# Side-chain substitutions in a minibinder against a phosphotransferase EIIA component

The target was the ascorbate-specific PTS system EIIA component of *Mycoplasma pneumoniae*.

Target sequence: MTKLDFKAVLKQHHTVRLHQTAQDWKQAIQLCIHPLIAAKLVQPAYFDDILKSVAQYGPYFIIAENVAMPHAQNNGTVQQNCFSLVTLKEPVYFDNDPRPVRLLIGLAATSAAIHTTEALPQIAALVEDTQVVKDLLDCCDETSLFAVIDRVNLHKYLT

Starting binder: MKEEVIKVVKKKLKELLEEGKLEEEYREAAKKMARHRIKRVRKAPSEEDLKDYLRFLINILNVILPENDFDDTSVKTIRELMKEFANFAA

Predicted starting complex, target first:
Amino acid sequence: MTKLDFKAVLKQHHTVRLHQTAQDWKQAIQLCIHPLIAAKLVQPAYFDDILKSVAQYGPYFIIAENVAMPHAQNNGTVQQNCFSLVTLKEPVYFDNDPRPVRLLIGLAATSAAIHTTEALPQIAALVEDTQVVKDLLDCCDETSLFAVIDRVNLHKYLT
Amino acid sequence: MKEEVIKVVKKKLKELLEEGKLEEEYREAAKKMARHRIKRVRKAPSEEDLKDYLRFLINILNVILPENDFDDTSVKTIRELMKEFANFAA
């Protein structure tokens, strides 16, 4: 069986959007999730599920400096495990939170096990190094973006 | 699965919370990351680099908790450990 692969999924479904503009955090999350909806990887209601998660827990998925990982539990709205990657020209801020966000990695996992044991470890490996995040934010095209990703061992926290 | 994640978190937290070992384990755990962050300008990570790593670990735990269906005892244990991380990173 093939394990979930961050880079392969981004390439396969064309879910990278660089140097986008968003007026607020809801638009930023929409930029992440819309490509997943358009590719039929998640249902439109998955976006609403993420907004409910933010209302319930706050912006708990701000996981590193400048980085958010918008996601929600699968309530029947996730058709395939998938990722998106969005960079913003200017940061967005969540309500009453001073942390800027310019890199958003959208995540939809079909189960909590896949989320925690396959998806999150790859994203954590990518964004734990702030220089990698800075380099990702600077990328103007997908070729350079994937070259930055290739410098990182995304499997180092996988079992 | 959830139990394996909890075991890893508990092990790492115990290593970080033990006096002496906490400071040593901070340095060992963060050396690799800090060298990348600083682009090898310095041989050893600064105190702030170590605190940043601990804050990152807290953020990861914050993502794991609402996504997984942990029992109340495990949630309490994880939240207590996150508080200890925050105290060391203050």

All structures and outcomes reported here came from prediction, and no affinity was measured.

## Binder helices 2 and 3

The first round changed binder glutamate 25 to valine, at a helix 2 position with no stable target contact. Predicted affinity was essentially unchanged, and the starting design was retained. The variant could not be placed reliably on the target.

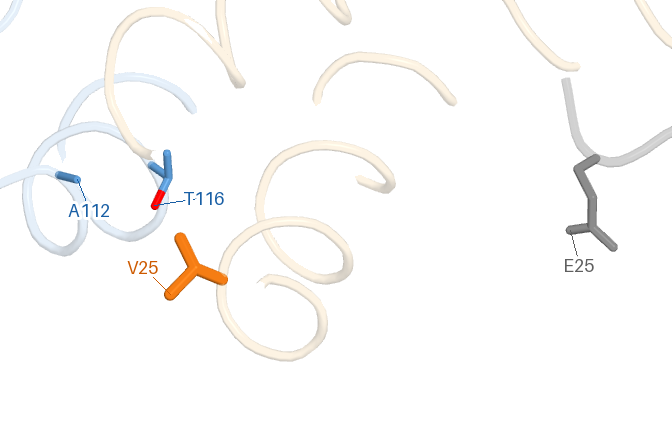
Glutamate 25 to valine near target Ala112 and Thr116, with the old side chain overlaid in gray, the new in orange and the target in blue. Each close-up shows one of several predicted models, with close polar atoms joined by dashes; only those that persist from model to model count as bonds in the text.

Next came asparagine 62 to tryptophan in helix 3, where the asparagine had grazed target Tyr60. The calculation disfavored the mutation. No dependable binding mode emerged, but the bulky indole may have been hard to accommodate.

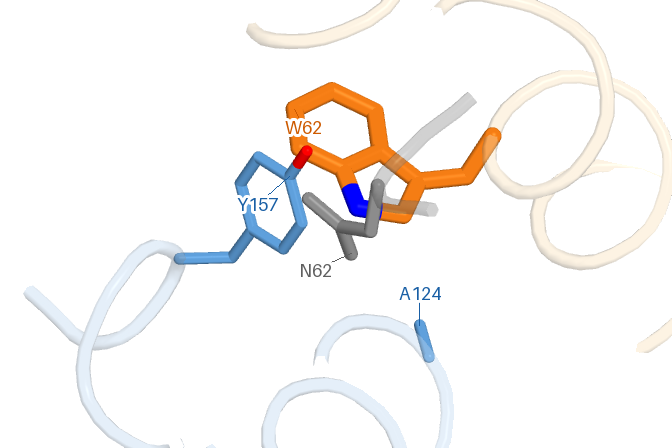
Asparagine 62 to tryptophan, with the binders superimposed near target Ala124 and Tyr157.

The third round combined glutamate 25 to valine with leucine 57 to glutamine in helix 3; neither original residue had consistently touched the target. The pair was expected to reduce affinity, and its placement was uncertain. Since Val25 alone had been neutral, the loss of Leu57 probably mattered in this background, perhaps by loosening the binder's own packing.

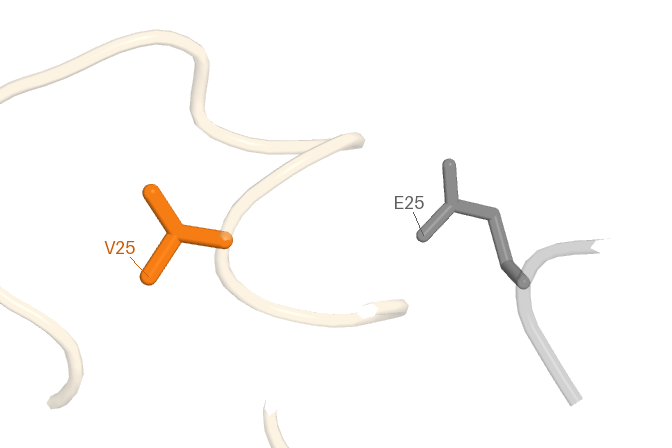
Glutamate 25 to valine in the superimposed double mutant, with no target residue near enough to draw.

Lysine 39 to serine, at a helix 2 site without a steady target partner, was then paired with asparagine 62 to lysine, beside target Tyr60. This variant was disfavored by the calculation. Its contacts were unresolved and neither mutation could be singled out, although both variants lacking Asn62 had now fared worse.

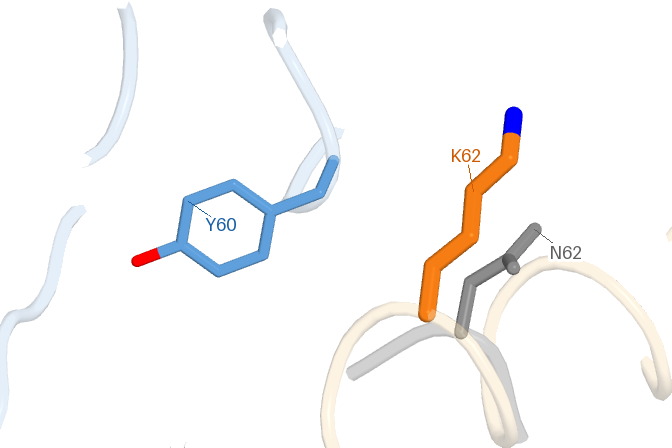
Asparagine 62 to lysine beside target Tyr60.

## The target surface around Phe61 and Leu120

Binder Val63, in helix 3, rested against target Phe61 and Leu120. Changing valine 63 to aspartate was expected to reduce affinity. No reliable complex was obtained, but a carboxylate would probably pay heavily for shedding water against these nonpolar side chains.

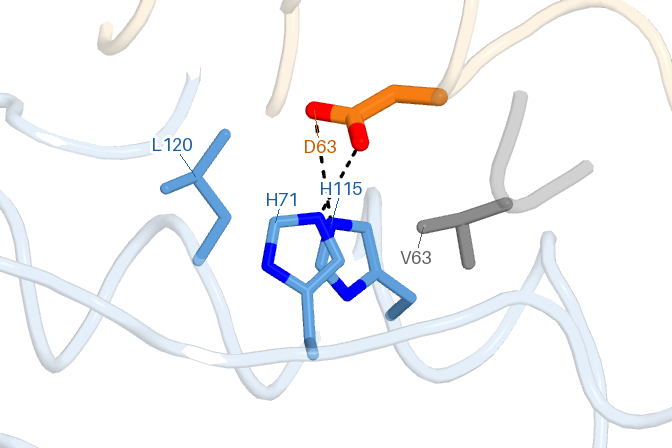
Valine 63 to aspartate, overlaid near target His71, His115 and Leu120.

The sixth round altered the same contact, changing valine 63 to phenylalanine. The calculation strongly favored this variant, which became the best design so far. The ring kept target Phe61 and Leu120 and also reached Ile63, Met69, His71 and His115, suggesting that it filled a largely hydrophobic hollow more completely. Nearby, binder Ile60 gained contact with target Ile63, while binder Ile64 lost target Leu120.

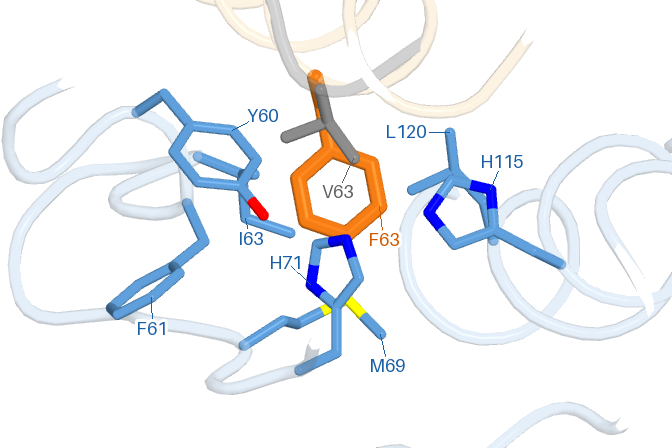
Valine 63 to phenylalanine among target Phe61, Ile63, Met69, His71, His115 and Leu120.

## Target Ile63 and the flank toward the C-terminus

With Phe63 carried forward, asparagine 59 to leucine replaced a helix 3 residue lying against target Ile63. A large reduction in affinity was predicted, and the binding mode became uncertain. In the starting design, Asn59 had hydrogen-bonded to that target residue's backbone, so the site may require a polar group that leucine lacks.

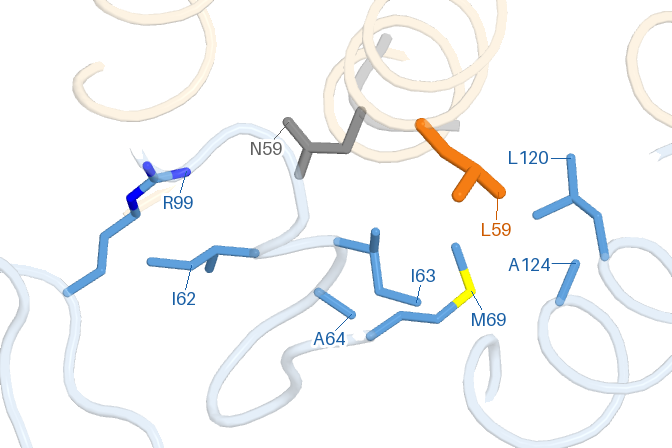
Asparagine 59 to leucine near target Ile62, Ile63, Ala64 and Met69.

In the best design so far, binder Glu25 lightly brushed target Ala113 and Thr117. Mutating glutamate 25 to tyrosine was strongly disfavored by the calculation. The new contacts could not be established, but the earlier tolerance of valine suggested that the ring's bulk mattered more than the lost charge.

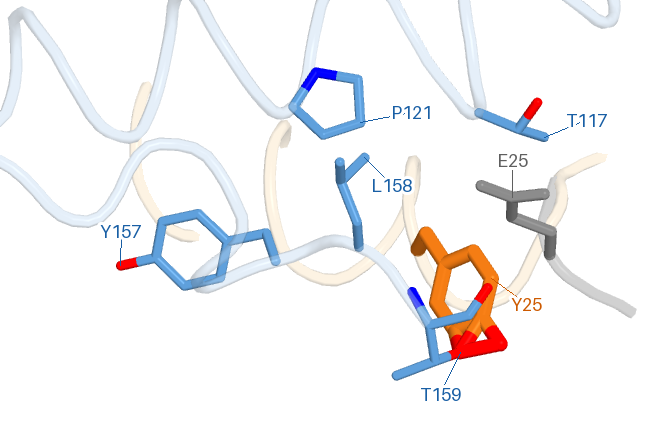
Glutamate 25 to tyrosine, overlaid near target Thr117, Pro121 and Tyr157.

The ninth round joined lysine 32 to tyrosine in helix 2 with tyrosine 53 to aspartate in helix 3. Lys32 had lain along target Tyr157 and Leu158, hydrogen-bonding to the latter's backbone, while Tyr53 had just reached target Glu128 and Tyr157. Together the mutations were expected to reduce affinity sharply, and they left no trustworthy arrangement. Either the lost lysine bond or a new negative charge near target Glu128 could have contributed.

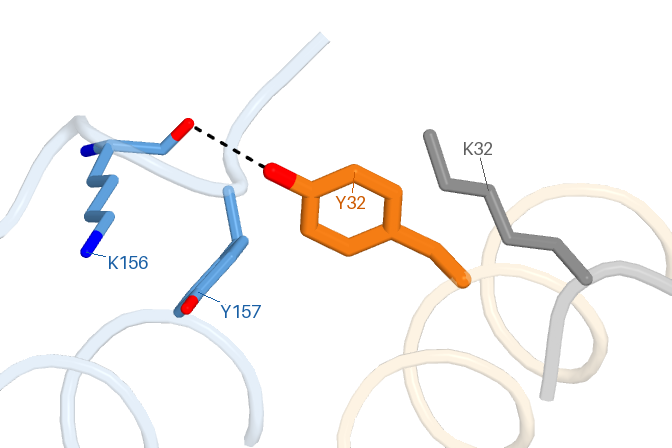
Lysine 32 to tyrosine, overlaid near target Lys156 and Tyr157.

Phenylalanine 56 to leucine changed a helix 3 residue spanning target Ile63, Ala64, Ala124, Val127 and Glu128. The calculation heavily disfavored it and settled on no clear binding mode. Leucine, though hydrophobic, probably could not cover the patch as a broad ring did.

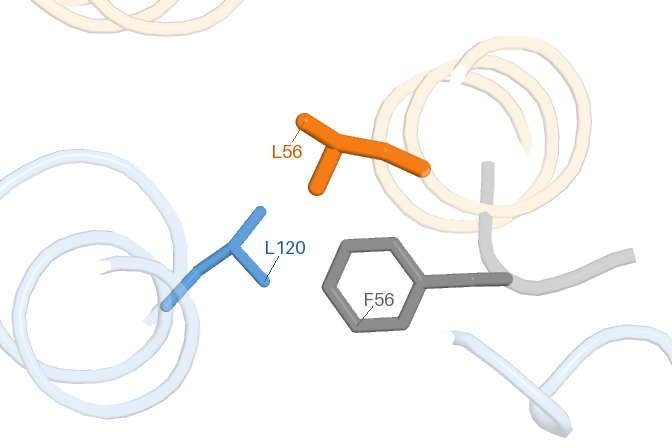
Phenylalanine 56 to leucine, overlaid near target Leu120.

Leucine 16 to valine, at a helix 1 site lacking stable target contact, was next combined with phenylalanine 63 to aspartate, in the hollow by target Phe61, Met69 and Leu120. Predicted affinity fell steeply, and the complex was poorly defined. Charge in the hollow was a plausible cause, given the earlier aspartate variant, but an effect of Val16 could not be excluded.

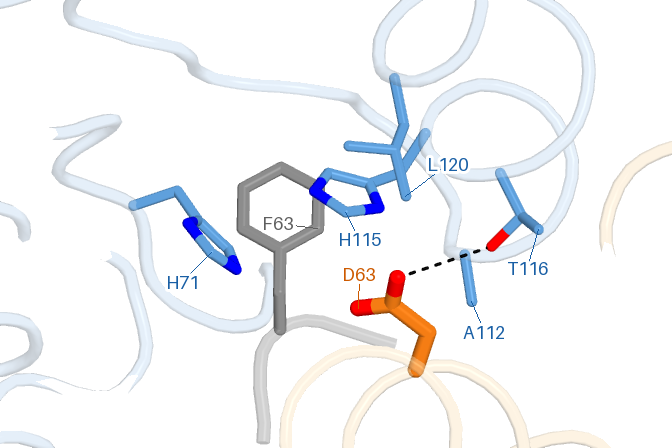
Phenylalanine 63 to aspartate, overlaid near target His71, His115 and Leu120.

Tyrosine 53 to phenylalanine removed the hydroxyl from a binder residue in marginal contact with target Glu128 and Tyr157. This mutation was expected to reduce affinity greatly. No secure placement was found, and the faint original contacts did not explain so large an effect, although a hydrogen-bonding role for the hydroxyl was possible.

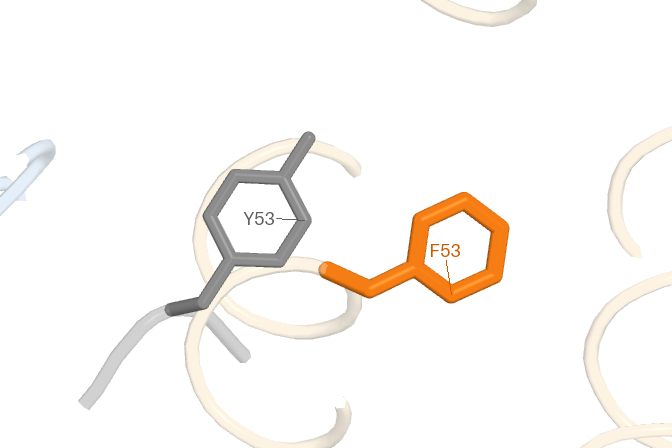
Tyrosine 53 to phenylalanine in superimposed binders, with no target residue within drawing distance.

The thirteenth round changed arginine 37 to isoleucine, at a helix 2 position with no persistent target contact. Favored by the calculation, the variant became the best design so far. Ile37 likewise had no steady partner, but binder Arg35 gained a hydrogen bond to the backbone of target Thr159, and binder Tyr53 gained one to target Tyr157. Binder Lys32 no longer lay against Tyr157. The benefit was presumably indirect, perhaps through the seating of helix 2.

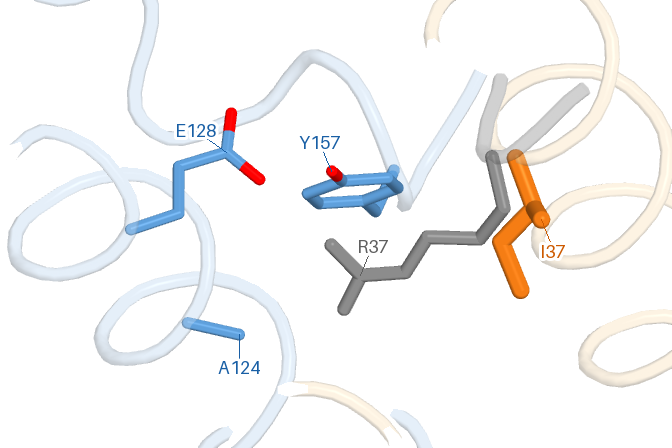
Arginine 37 to isoleucine, with target Ala124, Glu128 and Tyr157.

## Contacts near target Thr117, Tyr157 and His71

On the design carrying Ile37 and Phe63, glutamate 25 to valine was combined with phenylalanine 63 to valine. Glu25 had skimmed target Ala113 and Thr117, while Phe63 had touched target Tyr60, Phe61, Ile63, Met69, His71, His115 and Leu120. The pair was expected to enhance affinity and was carried forward. Val25 settled against target Thr117, Val63 retained only target Tyr60 and Phe61, and binder Glu67 lost a hydrogen bond to target His71.

A small nonpolar residue may suit the threonine's methyl group, but neither mutation was isolated in this background. The variant differed from that of the neutral first round only by Ile37, which pointed to the importance of that position.

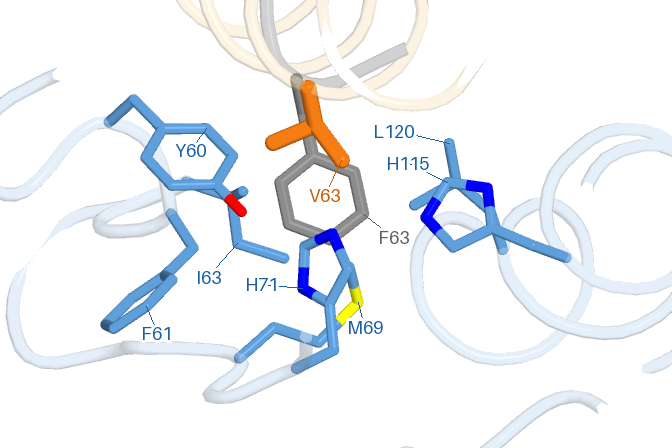
Phenylalanine 63 to valine among target Tyr60, Phe61, Met69, His71 and Leu120.

Leucine 57 to glutamine was then made alone, at a binder position still without steady target contact. The calculation was indifferent, and the mutation was not kept. Gln57 made glancing contact with target Tyr157, and binder His36 hydrogen-bonded to the backbone of target Thr159. Any cost of glutamine therefore seemed to depend on background, since the third-round variant had differed only in retaining Arg37.

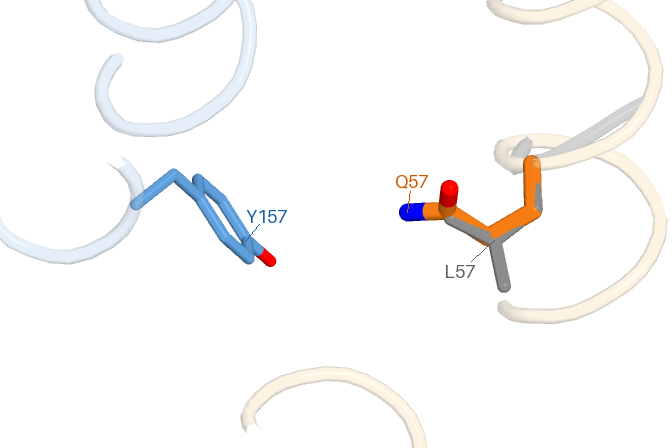
Leucine 57 to glutamine near target Tyr157.

Glutamate 67 to aspartate shortened a residue at the end of helix 3 that touched target Gln73, Ala112 and His115 and bonded to Gln73 through its own backbone. Expected affinity stayed about level, so Glu67 remained. Asp67 preserved the backbone bond and hydrogen-bonded to target Tyr60, His71 and His115, while binder Met33 and His36 met target Pro121 and Thr159, respectively. The cost of desolvating the carboxylate may have offset its new bonds.

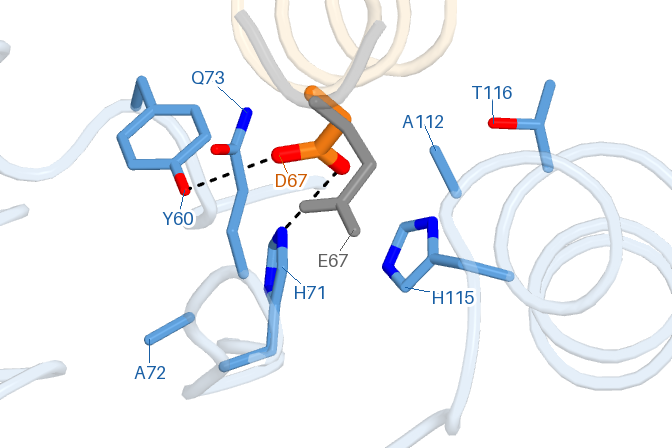
Glutamate 67 to aspartate among target Tyr60, His71, Gln73 and His115.

Another round paired glutamate 67 to aspartate, from the same original contacts, with lysine 83 to glutamate, at a helix 4 site with no regular target partner. The combination was neither favored nor disfavored by the calculation and was not adopted. Asp67 formed the same bonds, and Glu83 made no stable contact. Binder His36 touched target Thr159, while binder Lys32 approached the similarly charged target Lys3. Again, added hydrogen bonds brought no predicted gain.

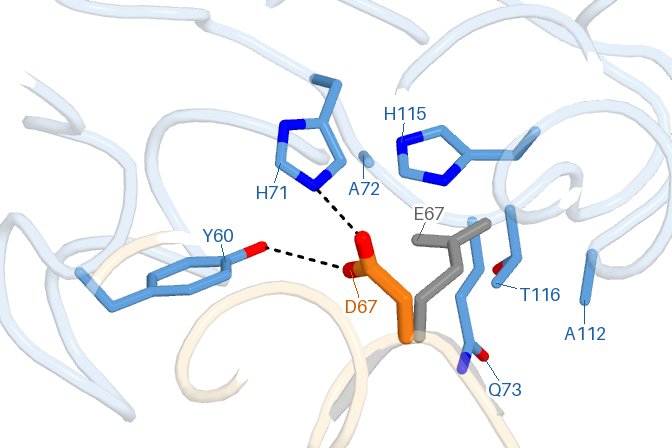
Glutamate 67 to aspartate in the double mutant, with target Tyr60, His71, Gln73 and His115.

## The interface as a whole

The best design overall came from the fourteenth round and was predicted to bind far better than the start. It differed only by glutamate 25 to valine and arginine 37 to isoleucine, position 63 having returned to valine.

Final binder: MKEEVIKVVKKKLKELLEEGKLEEVYREAAKKMARHIIKRVRKAPSEEDLKDYLRFLINILNVILPENDFDDTSVKTIRELMKEFANFAA

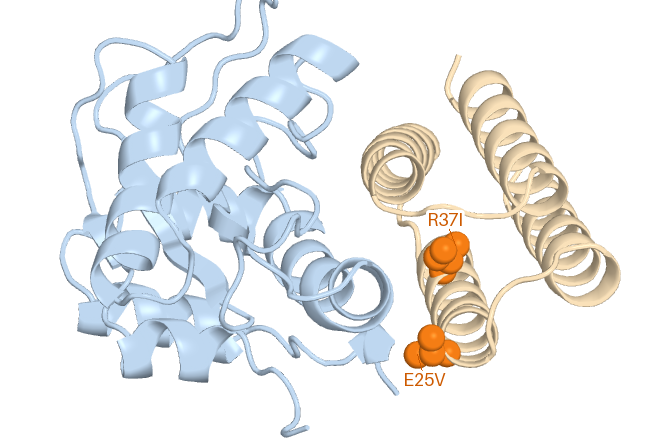
The final complex, with the target pale blue, the binder pale orange and side chains differing from the start as orange spheres.

The predictions favored a hydrophobic face on binder helix 3, with aromatic Phe56 over target Ile63, Ala124 and Val127, and binder Ile60 and Ile64 against target Leu120. Binder position 63 suited a nonpolar residue, phenylalanine or valine depending on the surrounding sequence. Polar anchors bordered this face: binder Asn59 bonded to the backbone of target Ile63, and binder Tyr53 to target Tyr157. Farther along, the backbones of binder Pro66 and Glu67 engaged target Gln73, and binder Asn68 bonded to target Thr116. Either acidic residue served at position 67.

On helix 2, the favored design placed compact Val25 and Ala29, together with Tyr26, against target Thr117. Binder Lys32, Arg35 and His36 bonded to the target's C-terminal backbone, and isoleucine was preferred to arginine at position 37 despite making no steady contact.

The calculations argued against aspartate at binder position 63, large aromatics at 25 or 62, leucine at 56 or 59, and removal of the Tyr53 hydroxyl. Additional contacts alone did not ensure higher predicted affinity.